# Substitutions in a nanobody against a LytTR family regulator

The target is a LytTR family transcriptional regulator from Chitinophagaceae.

Target sequence, possibly a single domain: MFTANQHFFAMSDIKKTYLFIKSDYKLIKINLSEVLYLSGLKDYTQIYLKGKASPLTTLQNLKEFETKLPKDDFVRVHRSYIVAMEQVDYISRNEITIGTNHIPIGNSFRAGLDEVIQKNS

Starting nanobody, numbered sequentially along the chain: QVQLVESGGGLVQPGGSLRLSCAASGITGDIQYMGWYRQAPGKQRELVARSFDGGDTYYADSVKGRFTISRDNDKSTVYLQMNSLKPEDTAVYYCNIRYIDLARINFYDSWGQGTQVTVSS

Computed backbone of the complex, before any changes:
Amino acid sequence: MFTANQHFFAMSDIKKTYLFIKSDYKLIKINLSEVLYLSGLKDYTQIYLKGKASPLTTLQNLKEFETKLPKDDFVRVHRSYIVAMEQVDYISRNEITIGTNHIPIGNSFRAGLDEVIQKNS
Amino acid sequence: QVQLVESGGGLVQPGGSLRLSCAASGITGDIQYMGWYRQAPGKQRELVARSFDGGDTYYADSVKGRFTISRDNDKSTVYLQMNSLKPEDTAVYYCNIRYIDLARINFYDSWGQGTQVTVSS
């Protein structure tokens, strides 16, 4: 079946590059290359975007975003934070710096972060 | 209406200590983080210390080992214990709280009016 050939190439070479996010009763398209980081509290997530003063707020928790976002490109580093690894300026012992933002690294998230760092070292 | 009231500033000699307090009222949702910024004359406002949801903390390099942020669990109050004070710690110190307002389904930052800390012989 011709679909099998497309499936083979699609599975290995194609990453999700955008998401539609419900915010303010609209579906908003976000380009994943423009995402700096996500912060969450309970069932709500804020998505911080390059060049935007205000983040988008959506009714969706960070665990749901973990399943939707490309693995290893977006890493959960704290109970309340997912970071875009492409946007990281530097990582110190207890925090990640993205621009002027200081994002904590939670103890239980350290191993997963270290694995991604190691893959890219 | 969210209100933040700082106290505990003052004039102190080098090597001295002060304890800043920030009492918050009117917060109806969950708090993502609480912290302290400072602004010295002619300088930009800088983050000094932050207590994140879950108990993780951030400290600026210039204050590590000398300053300790803490919370009062029975009150919406955050503290900054400042030990071994130096003239370069002279600044107006601002309390900041980031919280979700569930009625508006958004995150907000609230700021105090600031309290002066002066370290001088």

Every structure here, and every gain, loss or tie in binding, is a computational estimate rather than a measurement.

## Y58N

The binder's Y58, in CDR2, rests against the target's E95 and H102. Is the Y58N variant predicted to bind more strongly or more weakly?

Result: Neither; about equal. The starting design remains the parent, the best design so far and the base for the next variant.

N58 contacts target P104 instead. Binder Q32 and R50 gain hydrogen bonds to the target backbone at G40 and H102, respectively, and binder F52 meets target H78, but binder D53 loses its salt bridge to target R79. These shifts may cancel out.

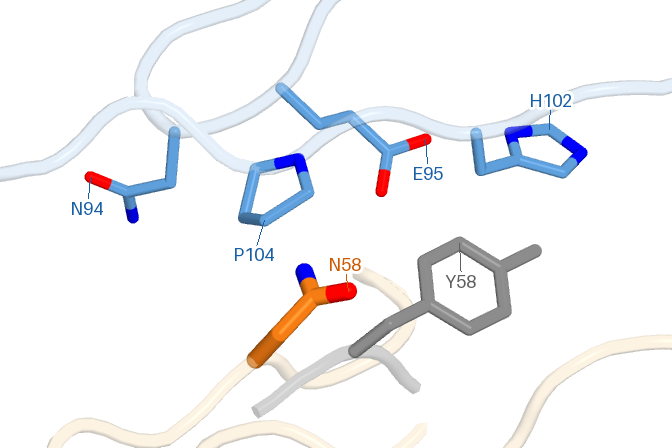
Y58N, with the old side chain in gray, the new one in orange, and target N94, E95, H102 and P104 in blue. Each close-up shows one of several predicted models, with close polar atoms joined by dashes; the text follows the consensus of the predictions, so the two can differ.

## Y33E

In CDR1, binder Y33 only grazes target Y81. In the model, does Y33E tighten or loosen the complex?

Result: It loosens the modelled complex greatly, and the parent stays.

The variant has no reliable predicted placement on the target. So slight an original contact does not explain the loss, though a negative charge may be costly here.

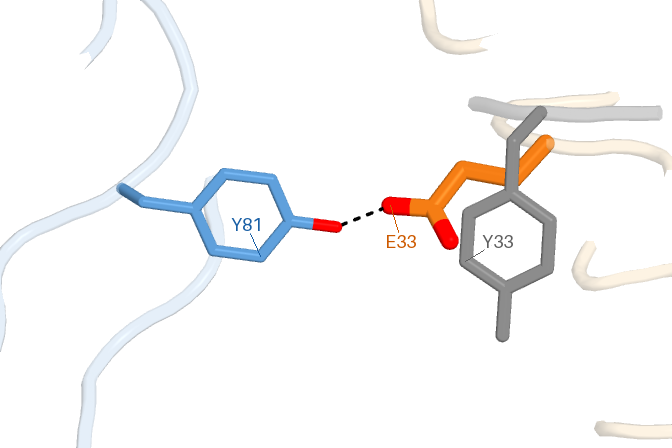
Y33E beside target Y81.

## D56N

Binder D56, in CDR2, hydrogen bonds to target H78. Does D56N leave the nanobody binding better or worse than the parent?

Result: Better, by prediction. This variant becomes the parent.

N56 keeps the bond to H78, lies against target P104 and hydrogen bonds to the backbone of target I105. The backbone of binder D53 also gains a bond to H78. Asparagine is about the size of aspartate but can donate hydrogen bonds, which probably suits the nearby target backbone.

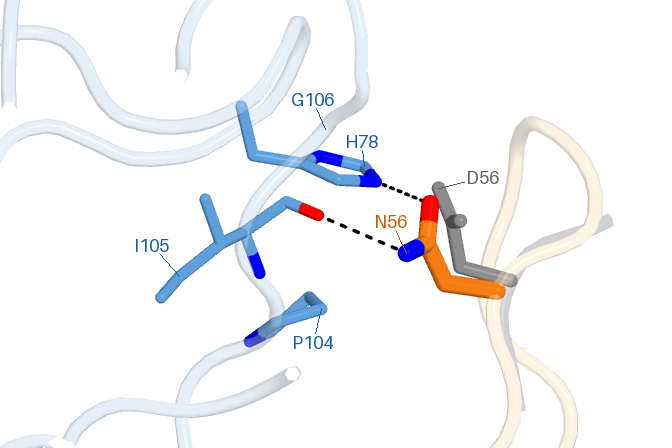
D56N with target H78, P104, I105 and G106.

## Y58D

Binder Y58 still sits against target E95 and H102. Would Y58D hurt how the nanobody sticks to the target?

Result: Yes, it is predicted to hurt badly. The parent keeps Y58.

The model finds no convincing bound arrangement. Since the similarly sized but neutral asparagine is tolerated, the likely problem is charge: aspartate would lie near the target's acidic E95.

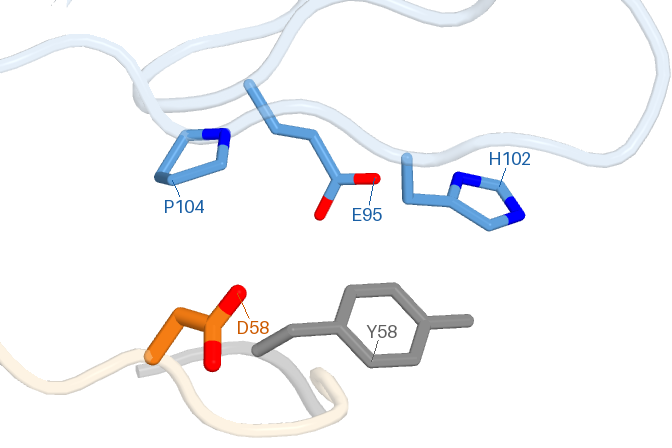
Y58D with target E95, H102 and P104.

## I105P

In CDR3, the binder's I105 leans on target Y44. What happens to binding when the nanobody carries I105P?

Result: Predicted binding improves, and I105P is carried forward.

P105 retains the contact with Y44, while binder F107 gains one with target G40. Replacing the branched isoleucine may let the loop settle more comfortably, though the contacts give no firm explanation.

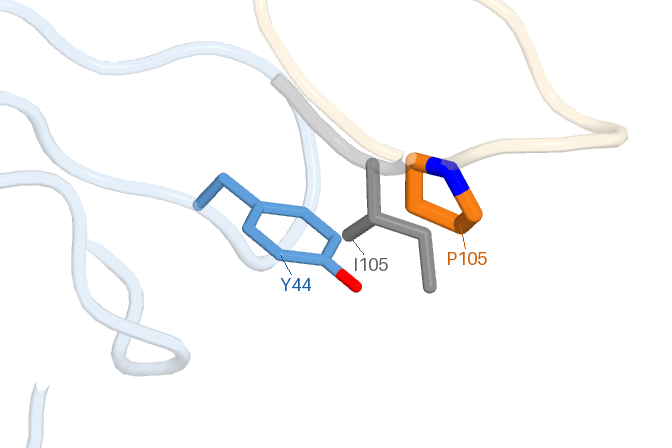
I105P beside target Y44.

## D53W

Binder D53, in CDR2, forms a salt bridge with target R79, a hydrogen bond to S80 and a backbone hydrogen bond to H78. Should we expect stronger or weaker binding from D53W?

Result: Much weaker, in the model. The parent is unchanged.

No dependable complex emerges. Tryptophan cannot form the salt bridge, and its large ring probably fits poorly in this polar spot.

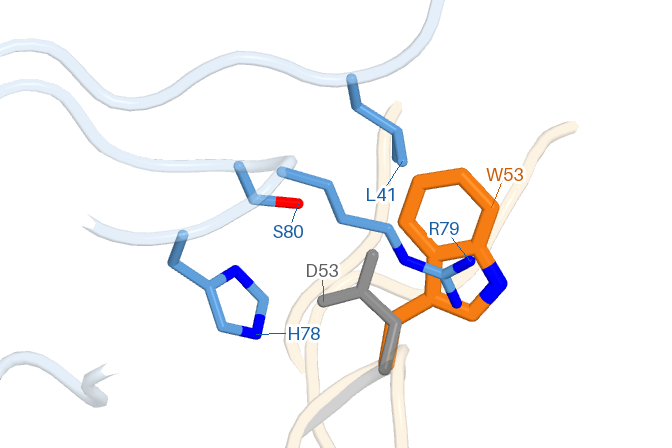
D53W with target L41, H78, R79 and S80.

## G54P

Next door in CDR2, binder G54 makes only glancing contact with target R79. Does G54P make the computed complex tighter or looser?

Result: The computed complex is far looser, so G54 stays.

The variant's position on the target is too uncertain to read contacts from. Glycine allows backbone angles that proline forbids, so the substitution may distort the turn that presents binder D53 and N56.

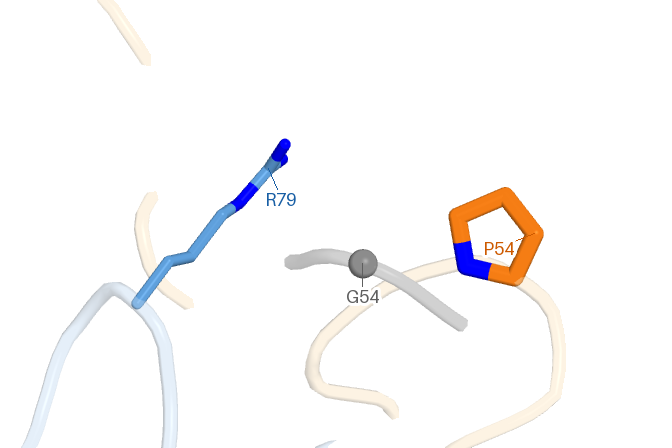
G54P laid onto the parent's pose, beside target R79.

## R98Y

Binder R98, in CDR3, hydrogen bonds to target Q46 and Y48. Does the R98Y variant bind better or worse than the parent?

Result: Worse, according to the prediction. The substitution is dropped.

Y98 bonds to both partners and also presses against Q46, so the contacts do not explain the decline. A long, rigid side chain may be harder to accommodate than flexible arginine.

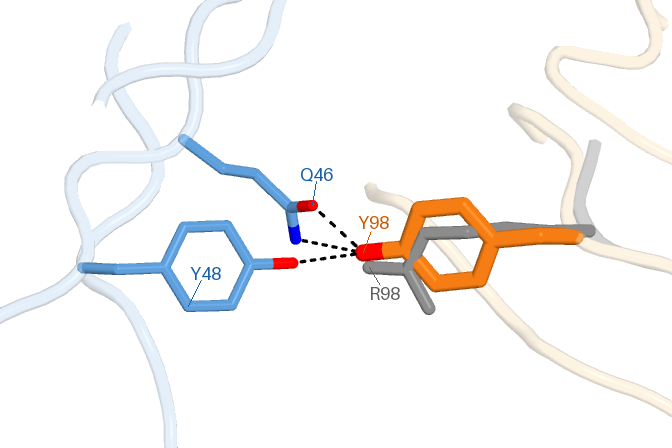
R98Y with target Q46 and Y48.

## R98H

The parent still has R98, bonded to target Q46 and Y48. Would R98H hurt its hold on the target?

Result: No, it is predicted to help. R98H joins D56N+I105P in the parent.

H98 keeps the bond to Q46 and gives up the one to Y48, while binder F107 picks up contact with target T57. Histidine is shorter than both arginine and tyrosine, which suggests that a compact fit matters more here than reaching Y48.

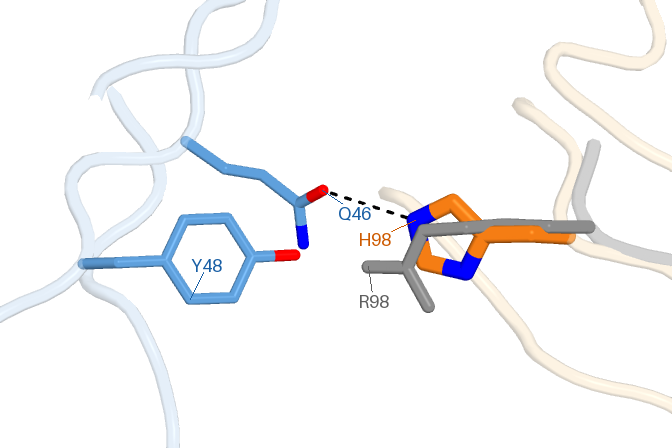
R98H with target Q46 and Y48.

## I100L

Binder I100, also in CDR3, nestles against target L41, K42 and Y44. How does binding respond to I100L?

Result: Binding is expected to improve, and this variant becomes the parent.

L100 touches the same residues, so no new partner accounts for the gain. Leucine branches farther from the backbone than isoleucine and may match this largely nonpolar surface more closely.

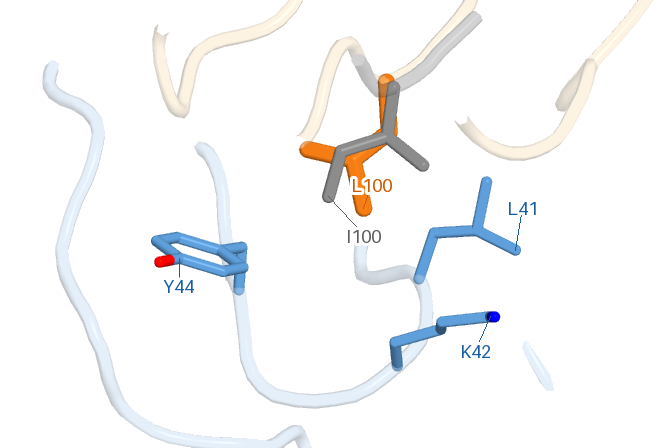
I100L with target L41, K42 and Y44.

## D53S

Binder D53 retains its salt bridge to target R79 and its hydrogen bonds to H78 and S80. Which word fits binding with D53S: stronger or weaker?

Result: Weaker, as computed. The parent keeps D53.

S53 makes only a hydrogen bond to R79. With small serine and bulky tryptophan both falling short, aspartate's charge and hydrogen bonding seem to matter beyond its size.

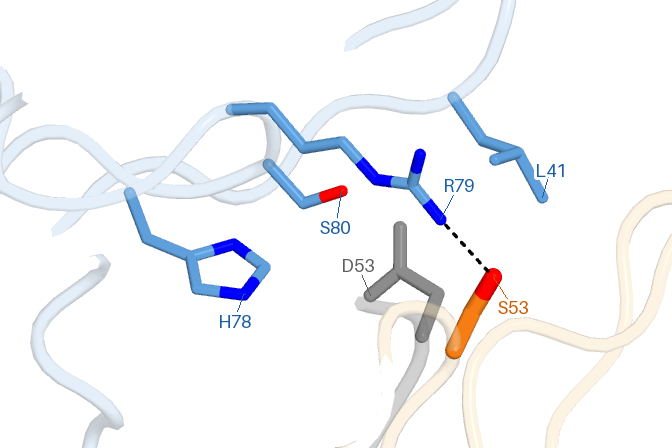
D53S with target L41, H78, R79 and S80.

## L100A

Binder L100 spans target L41, K42 and Y44. In the model, does L100A tighten or loosen the complex?

Result: It loosens the predicted complex sharply, so L100 stays.

A100 reaches only L41. Binder D53 also loses its bond to target S80, and binder F107 its contact with target T57. Alanine probably leaves a gap whose effects spread across the interface.

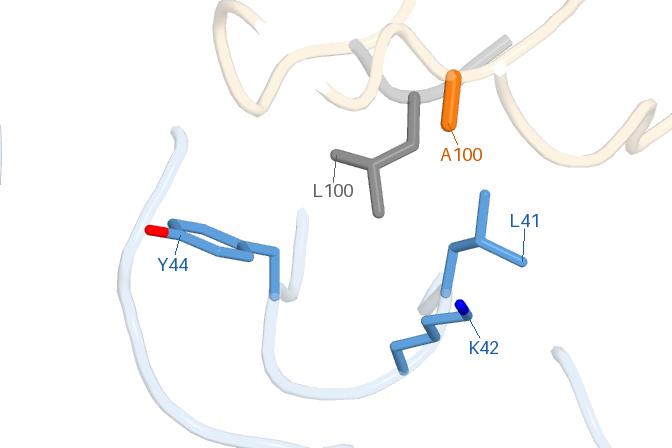
L100A with target L41, K42 and Y44.

## P105K

Binder P105 lies against target Y44. Does P105K leave binding better or worse than in the parent?

Result: Neither; predicted binding looks about equal. The parent keeps P105.

K105 also rests on Y44, plausibly through the hydrocarbon part of its side chain. Because flexible lysine matches proline, rigidity alone is unlikely to explain proline's advantage over isoleucine.

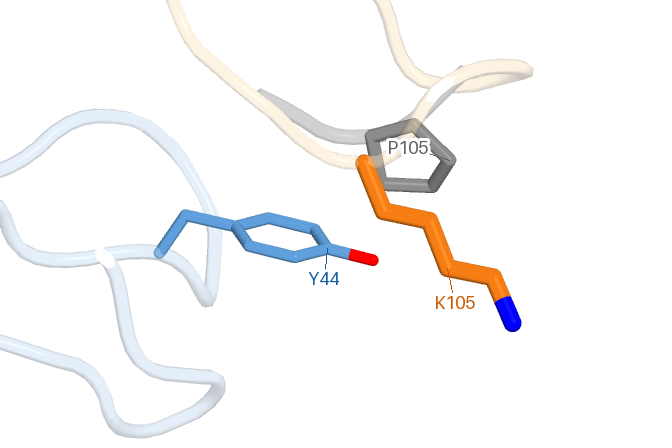
P105K beside target Y44.

## Y58D in the current parent

Binder Y58 now hydrogen bonds to target H102, as well as lying against it and E95. Would Y58D hurt binding in this setting?

Result: Yes, a large loss is predicted, and Y58 stays.

Once again the variant cannot be placed reliably. The gains in CDR3 apparently do not offset the suspected repulsion from target E95.

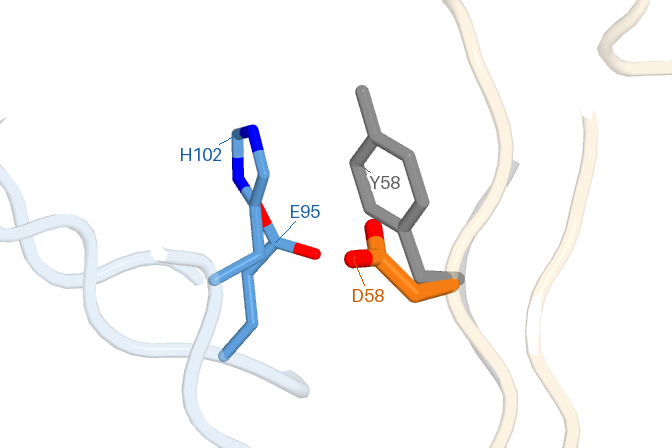
Y58D laid onto the parent's pose, with target E95 and H102.

## Y33H

Binder Y33 still just brushes target Y81. What happens to binding when the nanobody carries Y33H?

Result: Predicted binding stays about level, and the parent is retained.

H33 touches Y81 just as lightly. Set beside Y33E, this suggests that the position accepts another mostly neutral ring more readily than an acid.

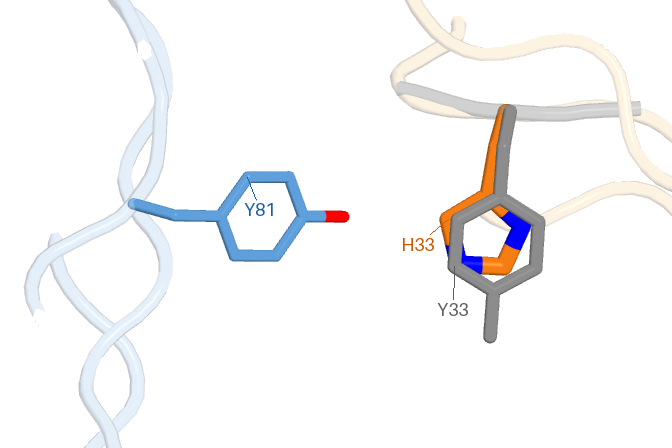
Y33H beside target Y81.

## D56N+R98H+I100L+I105P

The best design carries D56N+R98H+I100L+I105P. It is predicted to bind far better than the starting nanobody, and its interface is modelled with confidence.

Final sequence: QVQLVESGGGLVQPGGSLRLSCAASGITGDIQYMGWYRQAPGKQRELVARSFDGGNTYYADSVKGRFTISRDNDKSTVYLQMNSLKPEDTAVYYCNIHYLDLARPNFYDSWGQGTQVTVSS

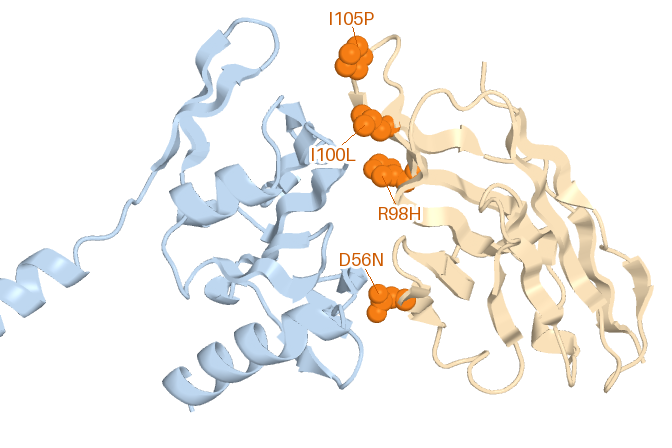
The whole final complex, with the target in pale blue, the binder in pale orange and the substituted side chains as orange spheres.

## What this target wants from a binder

The predictions favor a binder that covers two areas. The first is the target surface around L41, Y44, Q46 and T57, met mainly by CDR3. Here the binder does best with leucine at 100 and a compact hydrogen-bonding histidine at 98, while proline or lysine serves at 105. Binder F107 lies across this surface, N106 bonds to target T57, and in CDR1, D30 forms a salt bridge with target K42, although no variant tests these three positions.

The second area takes in target H78 to Y81, E95 and H102 to I105, and is met by CDR2. The models favor aspartate at binder position 53 to pair with target R79, glycine at 54 for the turn, and asparagine at 56 to reach the target backbone. Tyrosine or asparagine serves at 58, and the untested binder F52 rests on target Y81 and P104.

On the binder, the predictions argue against acidic residues at 33 and 58, proline at 54, tyrosine at 98, alanine at 100 and giving up the aspartate at 53. They also counsel care at positions such as 33 and 54, where a residue that hardly meets the target can still be costly to replace.